Interviewer: An aspartate in a loop of our target, a nucleotidyltransferase from Bacteroidota, meets a cluster of residues from a nanobody binder.

The target sequence is: MEPNALIIQKIKTFFLDKPVKKVYVFGSFARGEANENSDIDLYLELDYQQNTGLAFYGWFEQLKELLHVDVDLVTTNSASPYLKPFIEKDKRLVYERLS

The starting nanobody is: EVQLVESGGGLVQAGGSLRLSCAASGFTSDDTITYWYRQAPGKEREWVAAISTGGRTLYADSVKGRFTISRDNSKNTVYLQMNSLKPEDTAVYYCNVLELYRGGRVEEYWGQGTQVTVSS

This is the structural model for those sequences.
């Protein structure tokens, strides 16, 4: 597994041109409890003023290839009420679009 | 066939400037991310800066304010303008490109590296 700092940098740069306002990590990776078998959990605030439909589908595979680990993507509007409190407790901002 | 050619390295005194170039050819996707990394003797390779196809940039804290990454799409070339150079910036600098495809495929390419030496 690549160092956590390199993983975070790759996530930031991946989303530079994507229609996403904010990206957070959560779960074991955000808590510093991840091991070589852990998924990386990402929580996305999409830019809903842009059409993100089909583009979203490729991101899972691109991130898996880029990071060499499985990646779970959850959006702020798709997270279940039961999952949200756990995400909000753990989440750590890694990318925010400035413009 | 994708090729990356770095150039612009050399010897410079502290406080000086250099501009590195990464000339690219052979890409079939217009969705790329270009990175500069550097590796000093006896140290691990470290990330320096990144630029997307759309021109958005990120910098490592150690170079922020001194280095500027830019691109010229007409030449398929990415530049790293390095100002206020310090001996600590001495390293081999590598261009690295990720080519992103909608189907999920990612291709990664590395240049051969260019030496930057900053003398005190």

How do they fit together?

Designer: Every structure and binding outcome here is computed, not measured. Numbering sequentially along each chain, that aspartate is target D17, held by S52, T53, G54 and R56 of the binder's CDR2 loop. CDR1 rests on target Q9 and T13, while CDR3 reaches target F14, Q62, E65 and L66.

Interviewer: Is binding preserved, improved or reduced after editing the binder from L to E at position 98 and Y to S at position 101?

Designer: Predicted to be preserved, so the start remains the working design. In CDR3, E98 keeps the packing on target L66 and adds a salt bridge to target K10, while S101 keeps the backbone hydrogen bond to target Q62. The contacts don't explain why the bridge brings no net gain.

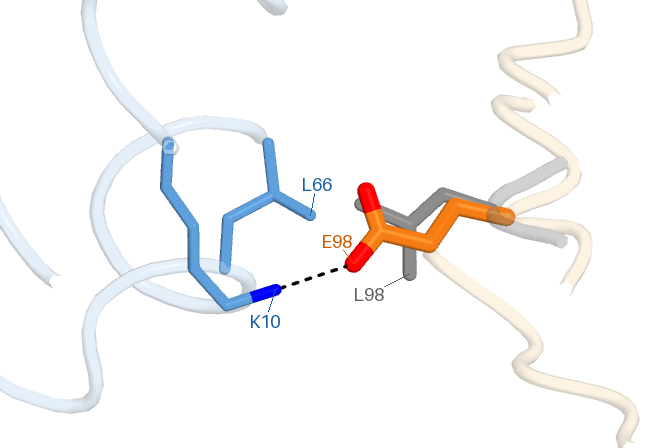
L to E at position 98 beside target K10 and L66, with the old side chain gray, the new one orange and target residues blue. These views use one predicted model apiece and draw its polar contacts as dashes; the text goes by what most predictions agree on, which may be fewer bonds.

Interviewer: Characterise the outcome of R to F at position 56 with G to Q at position 104.

Designer: Greatly impaired predicted binding. Binder R56 starts out packing against target L16, hydrogen-bonding to its backbone and pairing with target D17; G104 in CDR3 only grazes a target helix. The variant has no reliable placement. Losing the arginine is a plausible cause, though either edit could contribute.

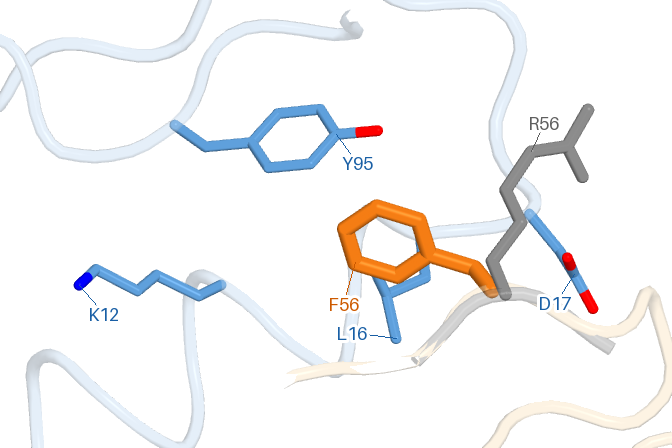
R to F at position 56, overlaid on the earlier pose, near target K12, L16, D17 and Y95.

Interviewer: Do D to R at position 31 and G to D at position 54 make the binder more, less or equally effective?

Designer: Less effective, by prediction, and the pose is uncertain. Originally, binder D31 in CDR1 brushes target K18, and binder G54 makes a backbone hydrogen bond to target D17. Both edits could put like charges together.

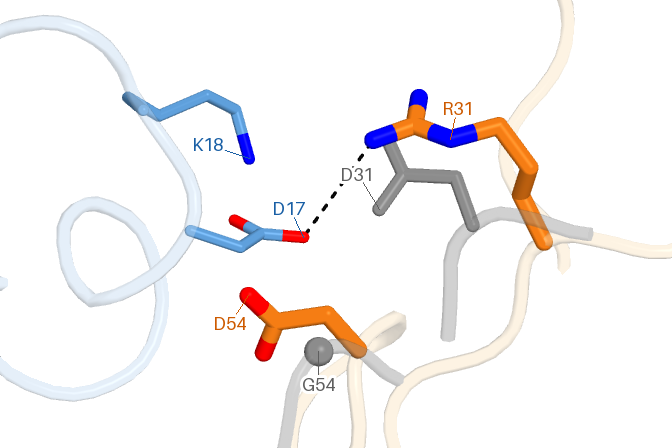
D to R at position 31 and G to D at position 54, with target D17 and K18.

Interviewer: Does G to D at position 104 retain, exceed or fall short of the working design's binding?

Designer: It falls short in the prediction, with no dependable pose. The glycine lies lightly against target G58, E61, Q62 and E65. Aspartate may be repelled by those glutamates, or the loop may need glycine's flexibility.

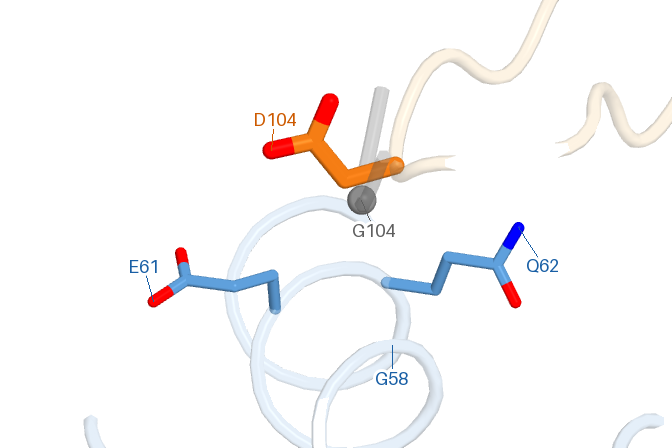
G to D at position 104, with target G58, E61 and Q62.

Interviewer: Would D to E at position 31 with T to W at position 57 mature affinity, erode it or leave it flat?

Designer: They mature predicted affinity, and this variant becomes the working design. Binder E31 turns a glancing contact with target K18 into a salt bridge, presumably through its longer reach. In CDR2, W57 brushes target L16, where threonine has no steady contact. Binder Y35 loses its packing on target Q9. Neither edit can take sole credit.

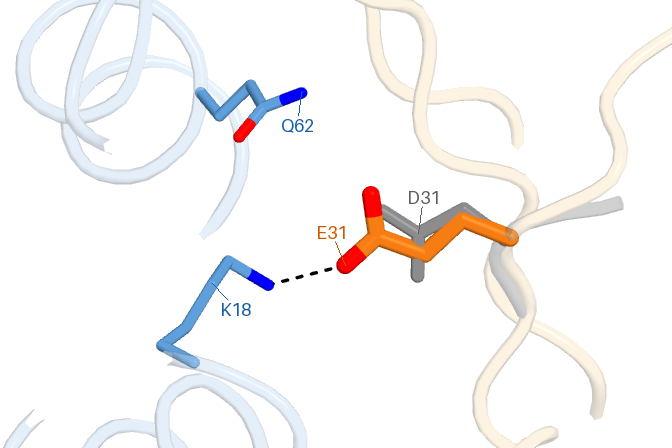
D to E at position 31, with target K18 and Q62.

Interviewer: Give a verdict on E to F at position 31 with R to G at position 56: tighter, looser or the same?

Designer: Much looser, as modelled, with no trustworthy pose. The edits remove the side chains that form salt bridges to target K18 and D17, along with arginine's packing on target L16. That probably outweighs any relief of repulsion between binder R56 and nearby target R97.

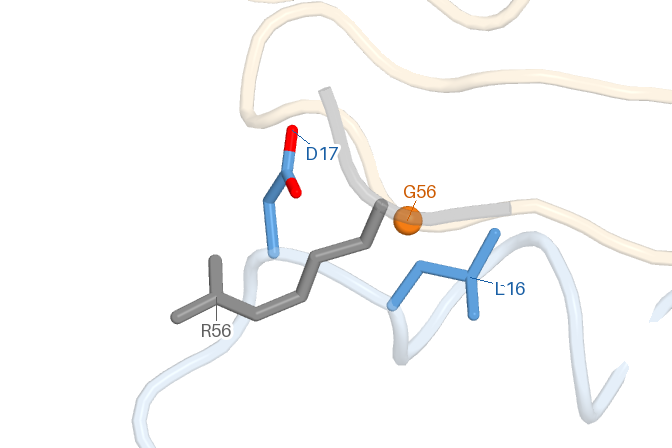
R to G at position 56, with target L16 and D17.

Interviewer: Is binding preserved, improved or reduced following T to Y at position 53?

Designer: Preserved in the prediction, and the edit isn't kept. Threonine's backbone hydrogen bond to target D17 gives way to a faint contact, suggesting that this particular bond is dispensable.

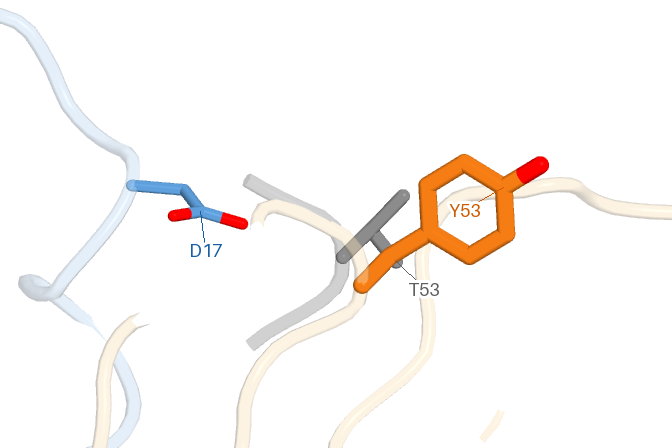
T to Y at position 53, with target D17.

Interviewer: How would you characterise G to K at position 54 with L to I at position 100?

Designer: Improved predicted binding, and both edits join the working design. Binder K54 keeps the backbone bond to target D17 and now packs against it, bringing a complementary charge nearby. In CDR3, I100 keeps leucine's contact with target F14 and adds target Q62. Binder Y35 also regains target Q9. Either edit could drive the gain.

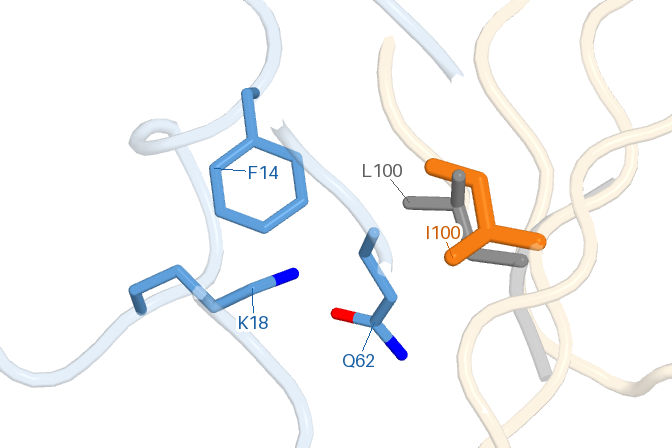
L to I at position 100, with target F14, K18 and Q62.

Interviewer: Do G to R at position 103 and R to Q at position 105 leave the binder more, less or equally effective?

Designer: Less effective, as computed. In CDR3, position 103 only skims target E61 with either residue, while position 105 loses its light touch on target E65. Binder Y35 slips off target Q9. Moving the positive charge apparently buys no firm pairing with this acidic patch.

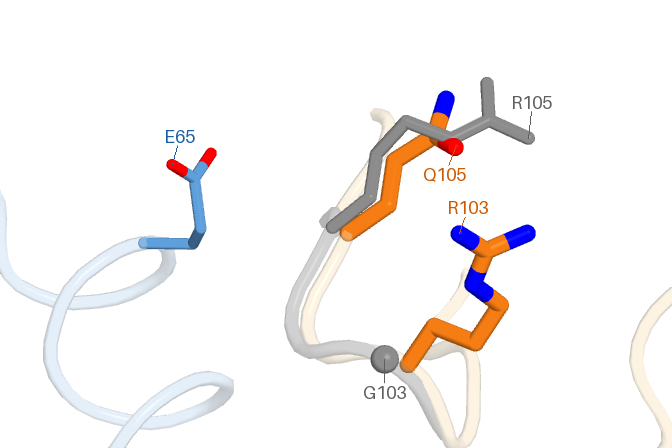
G to R at position 103 and R to Q at position 105, with target E65.

Interviewer: Does W to Q at position 57 retain, exceed or fall short of the working design's binding?

Designer: It is predicted to fall short. Tryptophan grazes target L16, whereas glutamine makes no lasting contact. This single edit shows that tryptophan is preferred, though so faint a contact hardly explains why.

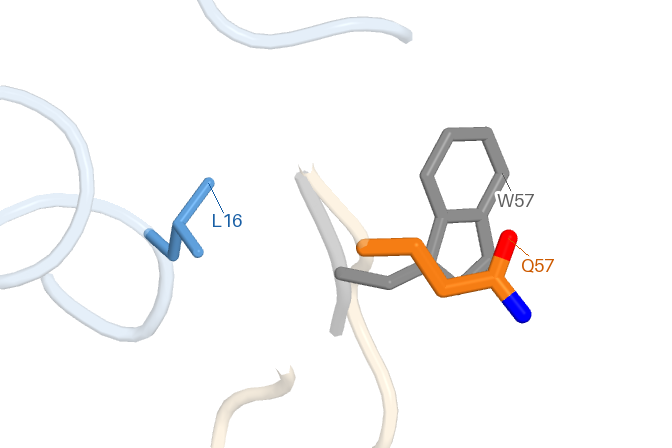
W to Q at position 57, with target L16.

Interviewer: Would L to D at position 98 mature affinity, erode it or leave it flat?

Designer: It matures modelled affinity and enters the working design. Aspartate keeps the packing on target L66 and adds a salt bridge to target K10. Binder framework residue E44 also gains a hydrogen bond to the backbone of target M1. The earlier glutamate bridges to K10 too, without a gain, so side-chain length or the other differences between those variants may matter.

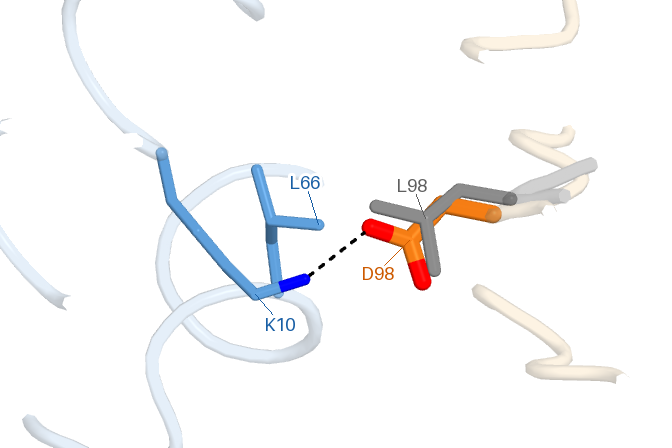
L to D at position 98, with target K10 and L66.

Interviewer: Your verdict on G to A at position 103 with V to T at position 106: tighter, looser or the same?

Designer: Looser, by prediction. Binder A103 loses glycine's faint contact with target E61, and position 106 in CDR3 shifts from target Q62 and E65 to E65 and L66. Binder Y35 again loses target Q9. A stiffer loop or a more polar packing residue could be responsible.

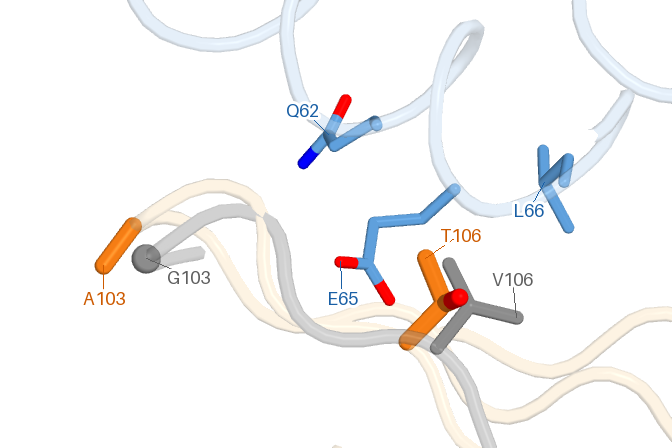
V to T at position 106 and G to A at position 103, with target Q62, E65 and L66.

Interviewer: Is binding preserved, improved or reduced following Y to F at position 35 and K to Y at position 54?

Designer: Sharply reduced in the prediction, with no settled pose. Binder Y35 packs against target Q9 and T13, and phenylalanine lacks the hydroxyl for its hydrogen bond to T13. Tyrosine at position 54 replaces the positive charge beside target D17 with a bulky ring. This variant can't separate the two effects.

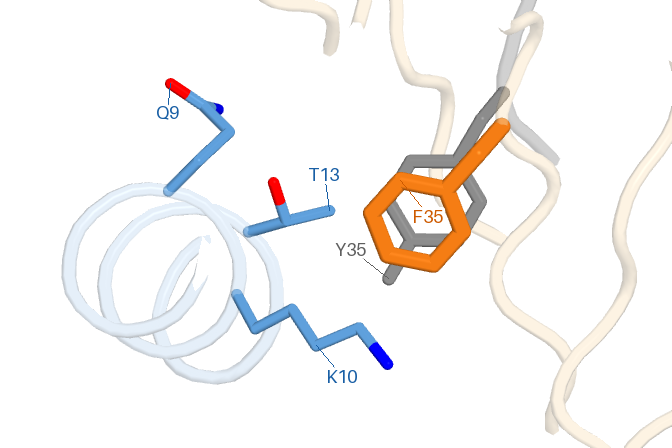
Y to F at position 35, with target Q9, K10 and T13.

Interviewer: Characterise the outcome of Y to N at position 35 with A to S at position 50.

Designer: Essentially unchanged predicted binding, so the working design stays. Binder N35 gives up tyrosine's contacts, while S50 in CDR2 rests on target T13 as alanine does. Tyrosine's hydrogen bond thus looks expendable, which casts suspicion on position 54 in the previous variant.

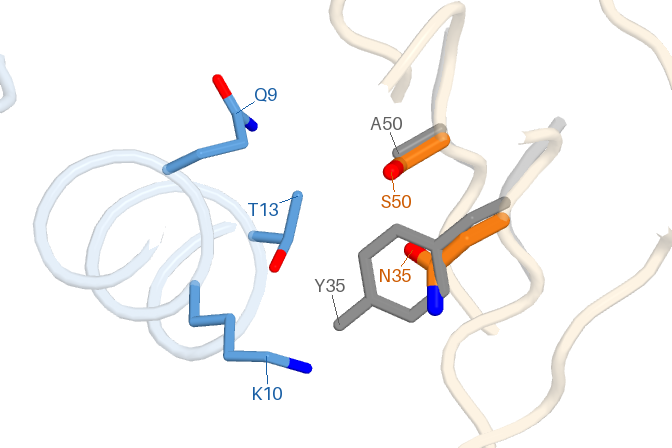
Y to N at position 35 and A to S at position 50, with target Q9, K10 and T13.

Interviewer: Do S to D at position 52 and R to Q at position 56 make the binder more, less or equally effective?

Designer: Far less effective, as modelled, and it can't be placed reliably. In the working design, both residues pack against target L16, and S52 hydrogen-bonds to target D17. Binder R56 no longer makes its salt bridge, but adding an acid and removing a base near that aspartate probably creates repulsion.

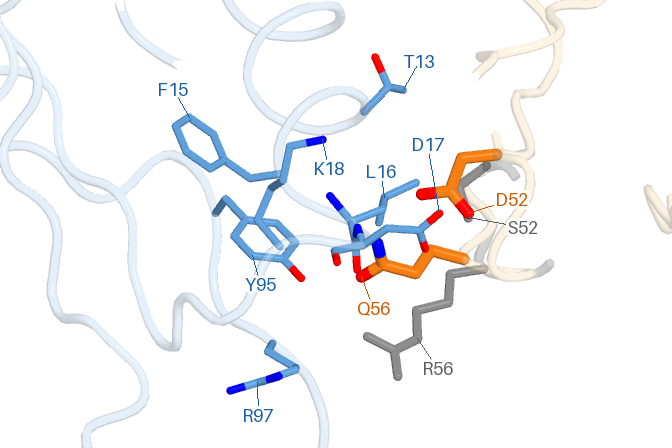
R to Q at position 56 and S to D at position 52, overlaid on the earlier pose, with target residues including L16, D17 and R97.

Interviewer: Does D to N at position 98 with V to I at position 106 retain, exceed or fall short of the working design's binding?

Designer: It falls far short in the prediction. Neutral N98 loses the salt bridge to target K10 and only brushes target L66, while binder I106 shifts from target Q62 and E65 to E65 and L66. The bond from binder E44 to target M1 also goes. The lost charge is a likely cause, though isoleucine's bulk may contribute.

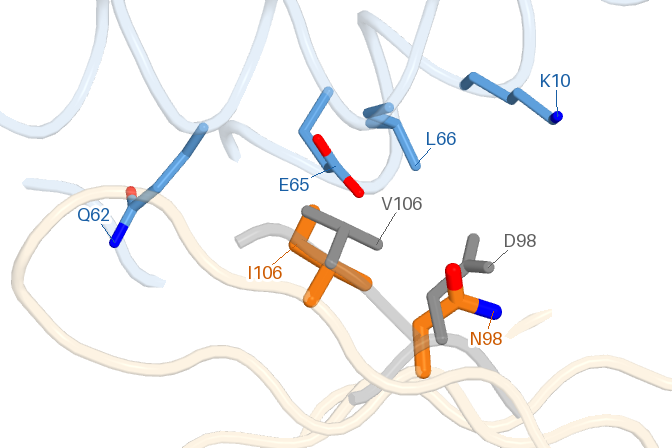
V to I at position 106 and D to N at position 98, with target K10, Q62, E65 and L66.

Interviewer: Which design comes out best overall?

Designer: The one carrying E31, K54, W57, D98 and I100. Its predicted binding is far better than the start's, with moderate confidence in the interface.

Its sequence is: EVQLVESGGGLVQAGGSLRLSCAASGFTSDETITYWYRQAPGKEREWVAAISTKGRWLYADSVKGRFTISRDNSKNTVYLQMNSLKPEDTAVYYCNVDEIYRGGRVEEYWGQGTQVTVSS

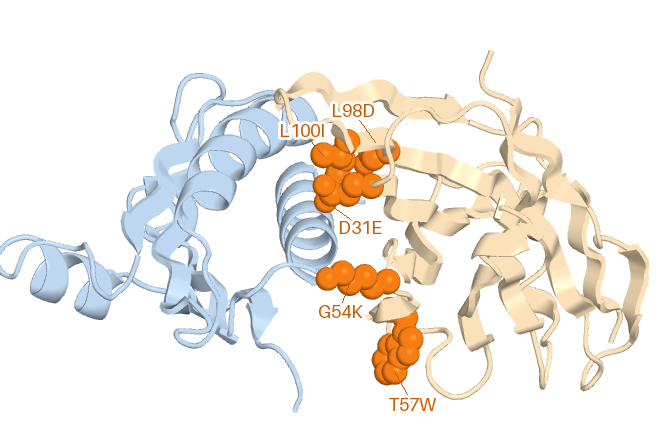
The final complex, with the target pale blue, the binder pale orange and side chains that differ from the start as orange spheres.

Interviewer: What does this target want from a binder?

Designer: The predictions favor matched charges: binder E31 at target K18, binder D98 at target K10, and a CDR2 with small, polar S52 and basic K54 and R56 around target L16 and D17. They also favor nonpolar packing, with binder I33 and L58 on target T13, binder I100 on target F14, and binder V106 on target Q62 and E65, plus tryptophan at binder position 57. Binder positions 35, 50, 53 and 101 tolerate some change.

They disfavor acids at binder positions 52, 54 and 104, near the target's own acids, and replacing binder R56, G103 or V106. Of those warnings, only the one for position 104 rests on an edit made alone.